# A nanobody on peptidyl-tRNA hydrolase

The surface covered by the binder was a patch where helices, strands and loops meet on peptidyl-tRNA hydrolase from Delphacidae. The binder was a nanobody (VHH) of 123 residues. Every structure and outcome here reflects a computer model's prediction, and none was measured in a laboratory.

The target, possibly one domain of the protein: MASPIIQYVLLRKDLQKKYKYSMGTVIAQVCQACLAANERFKTKPETVQYLKNYQSMPRVILQVDDEKALQQAEELLKSNNLDYHVWVEHPEVQTSIALRPYSESNVEEYMICFKLYK

The starting nanobody: QVQLQESGGGLVQAGGSLRLSCAASGRTFSTKGIGWFRQAPGKEREFVTAIIADGSFTNYADSVKGRFTISRDNAKNTAYLQMNSLKPEDTAVYYCAGPASKGDTNREENYYWGQGTQVTVSS

The two are predicted to dock like this:
């Protein structure tokens, strides 16, 4: 059974409080991370298929509390050889991580460790 | 299809301990992460802890760090939640959950959920 191709994003919850980012700026972090990941991994079959089906591109936004939690999440992804991009907002703020698009079944075991961004 | 069944809940005094079990049926337990969630009356279900399939990564909500420990025994298709130093605010229905491999823009609908087990911590 083919599982759907989904793009997961880990987003810091503290950006508005710590850096006084507007809501629009926080939302832009997700967009920028996803675009960067899609370009970086554009030759991967799942990325090609995900973008070809542009009217149905599922995305899940997950929460990390702060920079330390984001770095811990990156270590999980790196240690399991997952493809991702860390978005760094000028001048040096790591705000978010977008995985490349993956079949849900291949990554959901890791993603259950992070709660939905609310 | 995976079915999850929690057990081990009950009434315990503050400061006490309980061990919850999550028994899975189906062939995908050992390849999937398992999480524990809880829901107190009148509140939304909240994340408690999760462990990936090989056990090498765990995450805990801040409110339970140092007091709760998640583990798994893949040979028995069972995950465990050891709850120590329990507080009245830990009172809730505890659910185990596993990721489902389907759905579109999936949320909690995409997890396989157990029926829950009640934990009540008296002061």
């Amino acid at each position: 059974m083919a599982s759907p191709i989904i793009q997961y994003v880990l987003l810091r919850k503290d950006l508005q409080k710590k850096y006084k980012y507007s809501m629009g700026t926080v939302i832009a972090q997700v967009c920028q991370a996803c675009l960067a990941a899609n370009e970086r991994f554009k030759t991967k079959p799942e990325t090609v298929q995900y973008l070809k089906n542009y009217q149905s591109m599922p995305r899940v936004i997950l929460q990390v509390d702060d920079e330390k939690a984001l770095q811990q999440a990156e270590e999980l992804l790196k240690s399991n050889n997952l493809d991702y991009h860390v978005w760094v907002e000028h001048p040096e703020v790591q705000t978010s991580i977008a995985l490349r698009p993956y079949s849900e079944s291949n990554v959901e075991e890791y993603m259950i460790c992070f709660k939905l961004y609310k | 299809q995976v079915q999850l069944q929690e057990s081990g809940g009950g009434l315990v005094q503050a400061g006490g301990s309980l061990r919850l079990s999550c028994a899975a049926s189906g062939r995908t337990f050992s390849t999937k992460g398992i999480g524990w969630f809880r829901q107190a009356p009148g509140k939304e279900r909240e994340f408690v802890t999760a462990i990936i399939a090989d056990g090498s990564f765990t995450n805990y909500a801040d409110s339970v760090k140092g007091r709760f420990t998640i583990s798994r025994d893949n040979a028995k298709n069972t995950a465990y939640l050891q709850m120590n130093s329990l507080k009245p605010e830990d009172t809730a229905v505890y659910y185990c959950a596993g990721p489902a491999s389907k759905g579109d823009t999936n949320r909690e609908e995409n997890y396989y959920w157990g029926q829950g087990t009640q934990v009540t911590v008296s002061s």

Numbering ran sequentially along each chain, without an antibody scheme. Each trial changed the binder and was compared with the reference, the best design up to then. The first reference was the starting nanobody, which the model could not place with confidence.

## CDR1, CDR2 and the base of CDR3

Trial 1, I34→V in CDR1, scored about level with the reference and was not kept. The smaller valine only grazed target I112, and the start offered no dependable contacts for comparison.

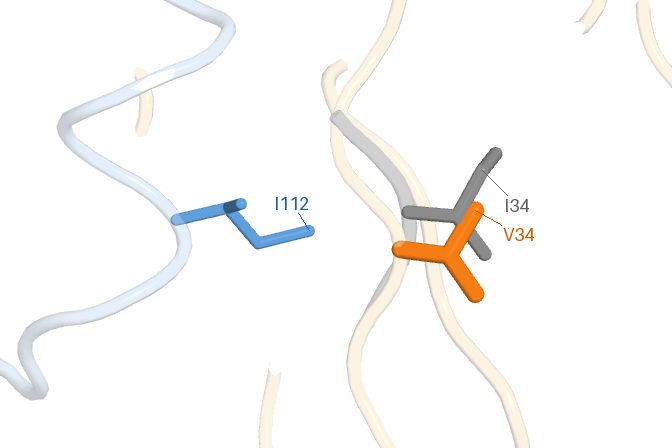
I34→V beside target I112, with the old side chain gray, the new one orange and target residues blue. In every panel, a dashed line is a polar contact in that particular model; only those that persist from model to model count as bonds in the text.

Trial 2 combined A50→W + N59→F in CDR2 with P99→Y in CDR3 and was inferior by the score. The three aromatic rings added considerable bulk, but the binder's position remained uncertain, so no contact explained the decline.

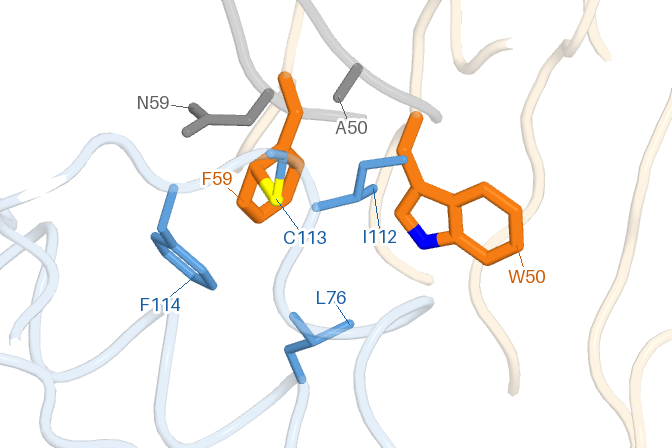
A50→W and N59→F near target L76, I112, C113 and F114.

In trial 3, I52→D in CDR2 also proved inferior. It exchanged a hydrophobic side chain for an acid, though without a reliable placement for either design the cause stayed open.

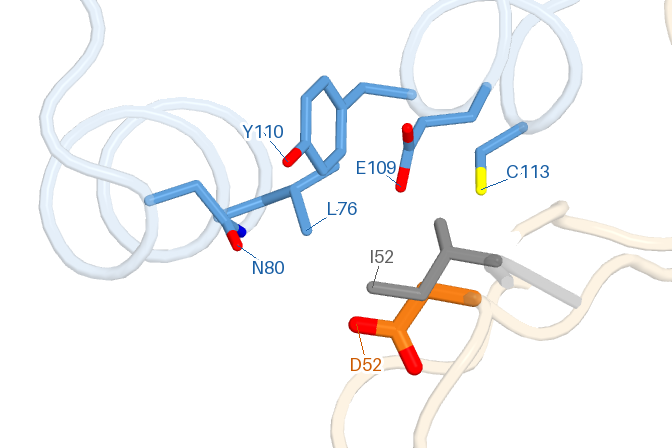
I52→D near target L76, E109, Y110 and C113.

## CDR3 and the target's glutamates

Trial 4, S101→Y + D104→S + E109→D in CDR3, was superior by the score and became the reference. The binder now had a defined position. Its Y101 lay against target E104 and S105, its S104 brushed target P4 and E104, and its D109 made no lasting contact. Removing a negative charge near target E104 may have helped, but the three changes were not separated.

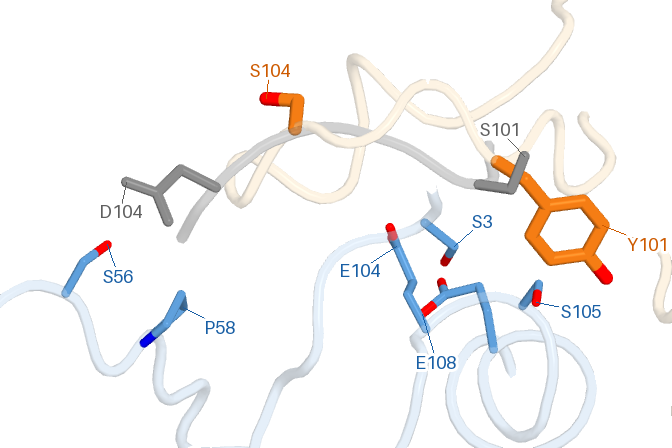
S101→Y and D104→S near target P58, E104, S105 and E108.

Y101→G, in trial 5, left the score about even and was set aside. Glycine gave up the ring's packing on target E104 and S105 but made a backbone hydrogen bond to target E108. The binder also lost R107's salt bridge and Y111's hydrogen bond to that glutamate, and N110's packing on target E104. The new bond perhaps offset these losses.

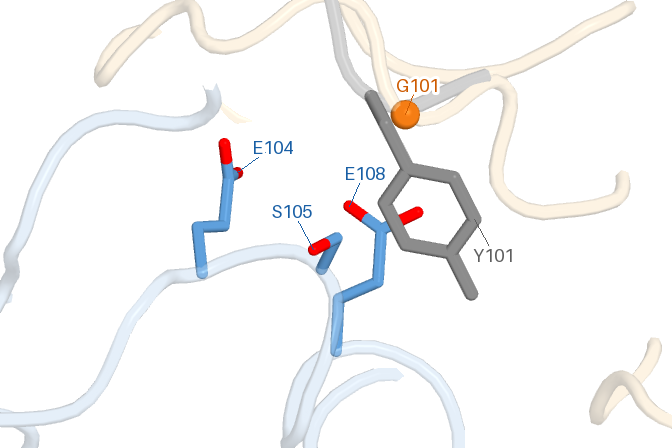
Y101→G beside target E104, S105 and E108.

Trial 6, F57→L + P99→Y + R107→T, was far inferior by the score, and the model no longer settled on a placement. In the reference, F57 of CDR2 had covered target L76, C113 and F114, and binder P99 had rested on target E108. Binder R107 had reached target V60 and L62, paired with target E108 and hydrogen-bonded to the backbone of target M111 and F114. With three supports disturbed together, none could be singled out.

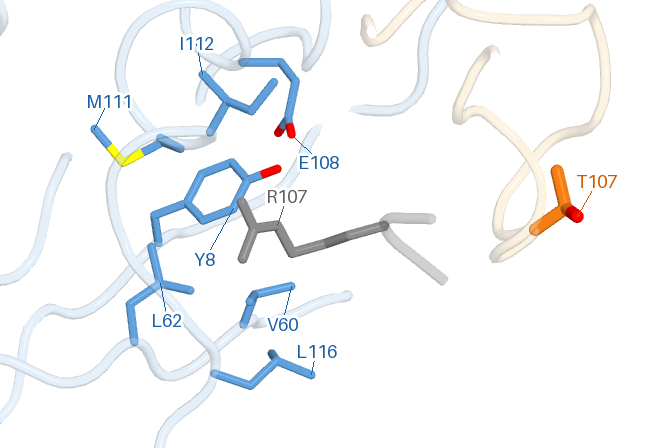
R107→T laid onto the earlier design's pose, near target V60, L62, E108 and M111.

For trial 7, Y101→D + Y111→F, the score was essentially unchanged and the reference stood. Binder D101 hydrogen-bonded to target S3 and packed on target S105, but brought its charge close to the like charges of target E104 and E108. Binder F111 kept the tyrosine's contact with target I112 while losing those with target E108. Elsewhere, binder G103 gained a backbone hydrogen bond to target E104, and binder R107 reached target L116.

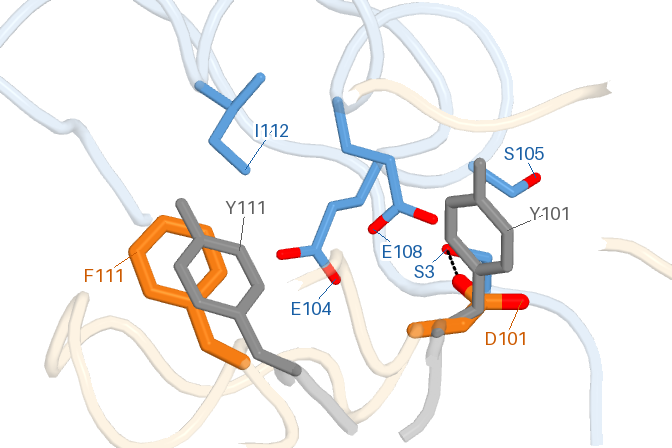
Y101→D and Y111→F near target S3, E104, E108 and I112.

## The loops along the target's helices

Trial 8 paired G33→N in CDR1 with N110→K in CDR3 and came out far inferior, with no trustworthy placement. Binder G33 had skimmed target E109 and I112, where a side chain may have lacked room. Binder N110 had hydrogen-bonded to target E104, and the longer lysine, despite its complementary charge, may not have fitted. Either change could have been responsible.

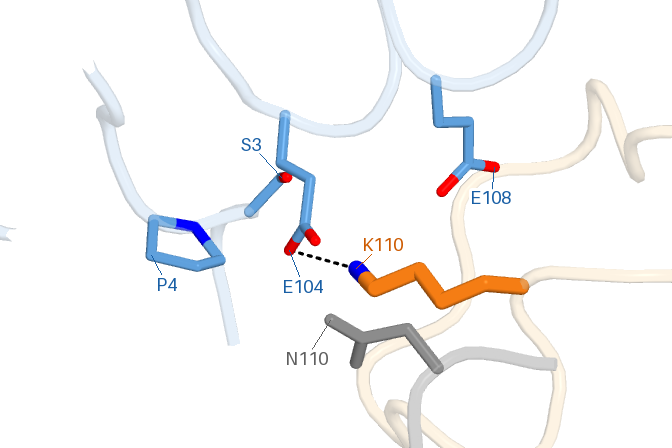
N110→K near target P4, E104 and E108.

G33→S + F57→P, in trial 9, was likewise far inferior by the score, and the binder's position again became uncertain. Proline removed the ring that had lain on target L76, C113 and F114 and would have constrained the CDR2 backbone. Serine's share in the result could not be separated.

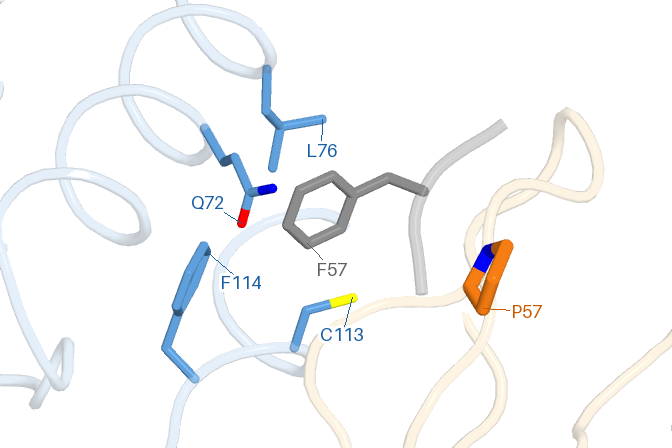
F57→P laid onto the earlier design's pose, near target Q72, L76, C113 and F114.

Trial 10, I34→M + Y101→G, roughly tied with the reference and was not adopted. Methionine, like isoleucine and valine, only grazed target I112, suggesting that binder position 34 was peripheral. Glycine repeated the exchange of contacts seen in trial 5, this time with added backbone hydrogen bonds from binder K102 and G103 to target E104.

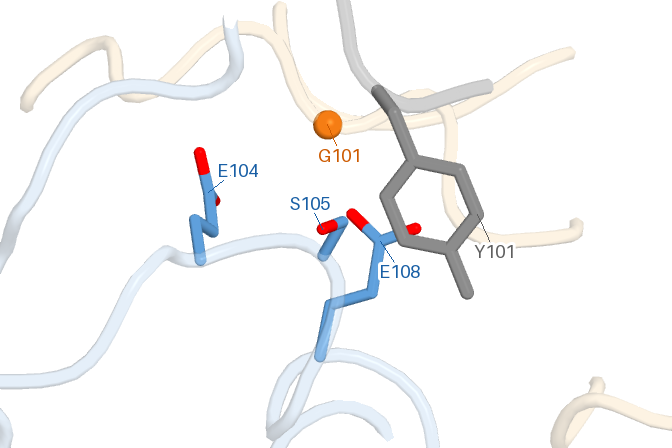
Y101→G beside target E104, S105 and E108.

Trial 11 tried Y101→L, which the score rated inferior. Leucine still packed on target E104 and S105 and also reached target E108, but binder Y111 lost its hydrogen bond to that glutamate. Binder N110 lost both its packing and its hydrogen bond on target E104. That bond had survived with glycine or aspartate at 101, so its loss may have been the cost.

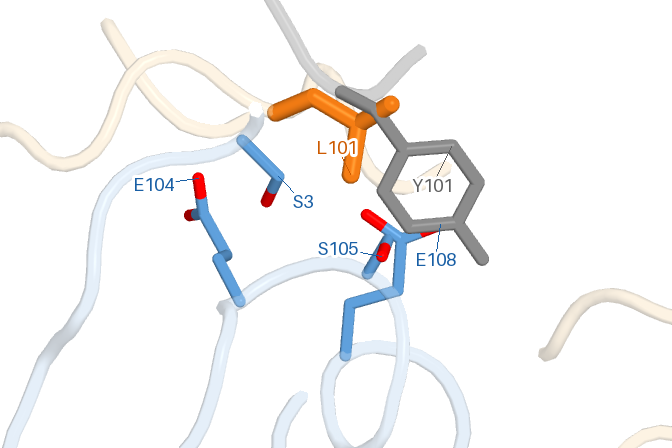
Y101→L near target S3, E104, S105 and E108.

In trial 12, Y111→F alone was superior and was carried forward. Without the hydroxyl, the ring gave up its hydrogen bond and packing with target E108 but stayed on target I112, while binder R107 gained contact with target L116. Hydrophobic packing apparently mattered more here than the polar bond. The result also suggested that D101 had cancelled this benefit in trial 7, plausibly through charge repulsion.

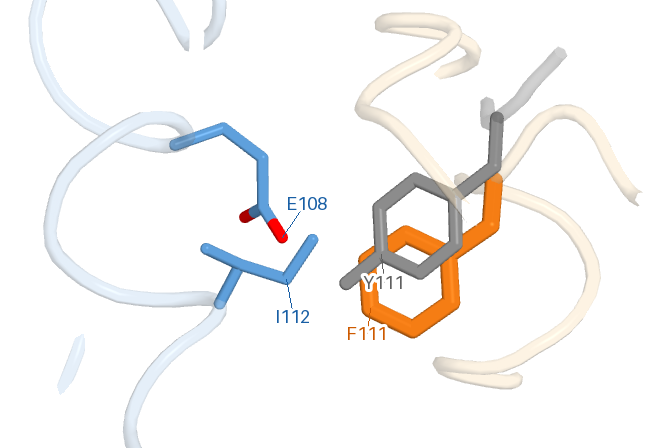
Y111→F beside target E108 and I112.

## CDR3 between helix and strands

Trial 13, A100→G + R107→F in CDR3, was far superior by the score and replaced the reference. Binder A100 had made no stable contact, whereas G100 and its neighbor Y101 both formed backbone hydrogen bonds to target E108. Binder F107 surrendered arginine's salt bridge and hydrogen bonds, but nestled among target Y8, V60, L62, M111 and L116, a hydrophobic pocket chemically suited to a ring. The two changes were not tested apart.

The rest of the interface shifted too. Binder F57 reached target Q72, and framework K65 formed a salt bridge with target D65. Binder A50, I52 and N59 lost packing on target I112, Y110 and C113, respectively.

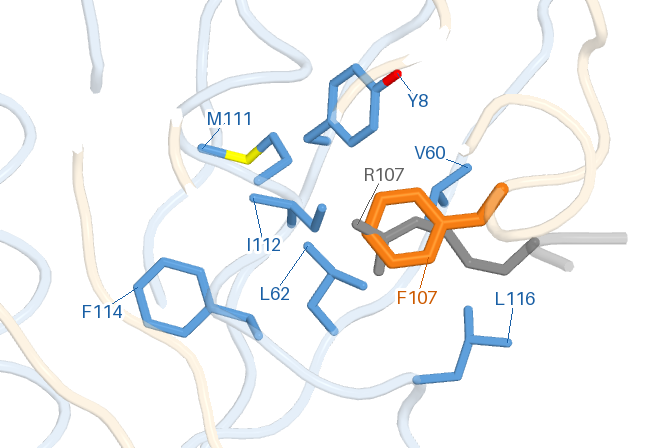
R107→F among target Y8, V60, L62, M111 and L116.

With G100→R in trial 14, the design became far inferior by the score. Arginine barely reached target E108, the backbone hydrogen bond disappeared, and binder T105 left target P4. Opposite charge did not yield a salt bridge, probably because the loop's close approach left little room for a large side chain.

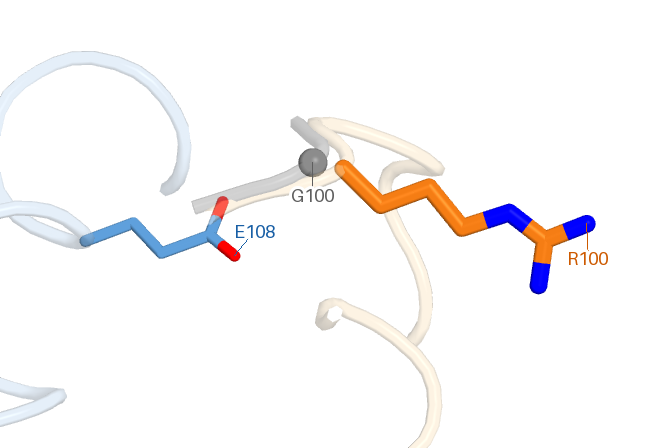
G100→R beside target E108.

## CDR2 and the neighboring contacts

Trial 15, F57→Q, was far inferior and left the model unsure where the binder sat. The phenylalanine had spanned target Q72, L76, C113 and F114, a mostly nonpolar patch that a flexible, polar glutamine would presumably cover poorly. This single change isolated the importance of F57 and was consistent with trials 6 and 9.

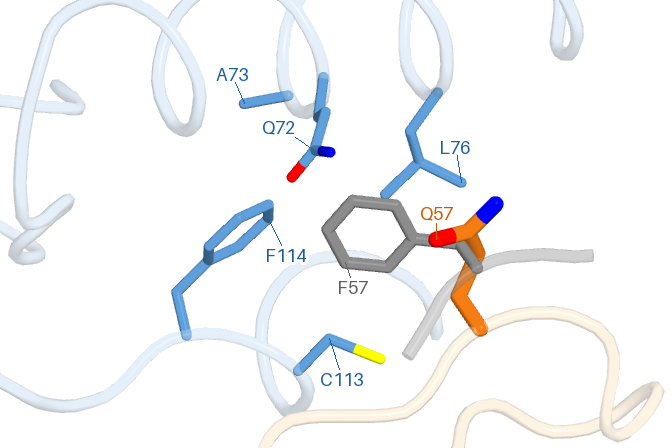
F57→Q near target Q72, L76, C113 and F114.

The score also judged trial 16, I51→F + F107→M + N110→K, far inferior, and no dependable placement remained. Binder I51 had only brushed target C113, but F107 had filled the hydrophobic pocket and N110 had hydrogen-bonded to target E104. Methionine may have filled the pocket less well, though the other two changes confounded that reading.

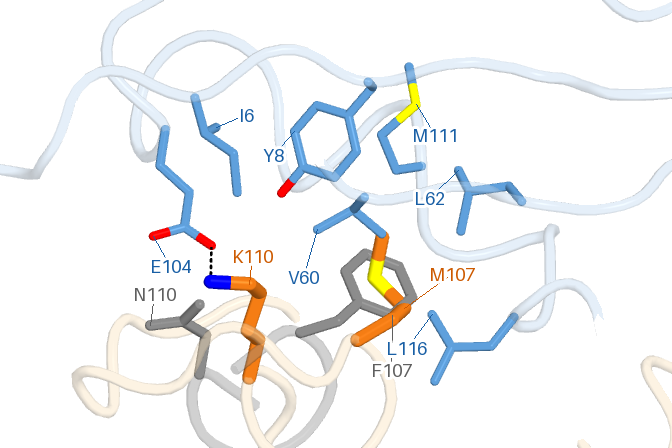
F107→M and N110→K near target Y8, V60, L62, E104 and L116.

Trial 17 returned to I52→D, which was superior by the score and was kept. Isoleucine had packed on target L76 and C113, while aspartate touched only L76. Binder F47 also left target C113, but K32 of CDR1 gained packing and a salt bridge with target E109. The benefit may thus have been indirect, through a small adjustment of the loops. The same change had been inferior in trial 3, so its value depended on the rest of the binder.

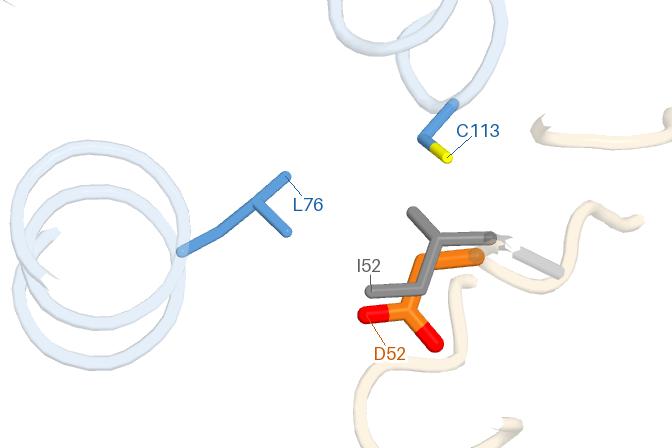
I52→D beside target L76 and C113.

## The interface as a whole

The best design was that of trial 17, carrying I52→D + A100→G + S101→Y + D104→S + R107→F + E109→D + Y111→F. It was far superior to the start by the score, and its interface was predicted with confidence.

Its sequence: QVQLQESGGGLVQAGGSLRLSCAASGRTFSTKGIGWFRQAPGKEREFVTAIDADGSFTNYADSVKGRFTISRDNAKNTAYLQMNSLKPEDTAVYYCAGPGYKGSTNFEDNFYWGQGTQVTVSS

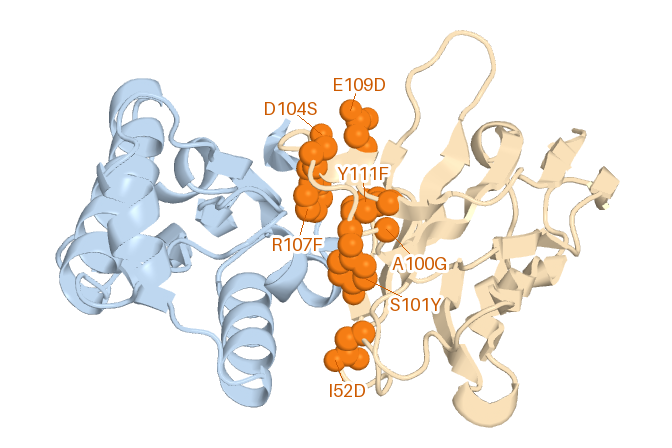
The final complex, with the target pale blue, the binder pale orange and side chains that differ from the start as orange spheres.

The predictions favored three phenylalanines on the target's nonpolar patches: binder F57 over target L76, C113 and F114, binder F107 in the pocket of target Y8, V60, L62, M111 and L116, and binder F111 on target I112. Single changes supported F57 and F111, while the case for F107 rested on combined changes and its contacts.

Along the acidic helix, the favored design placed the backbone of binder G100 and Y101 against target E108, binder N110 against target E104 and binder K32 against target E109. Binder position 34 tolerated several hydrophobic residues, and aspartate at 52 helped only in the later setting.

The predictions argued against glutamine at binder position 57, arginine at 100, and leucine or probably an acid at 101. Replacing binder G33 or P99, or putting lysine at 110, was also suspect, although tested only in combinations. On this target, predicted binding appeared to depend more on well-fitted rings and a close backbone approach than on adding positive charge opposite the glutamates.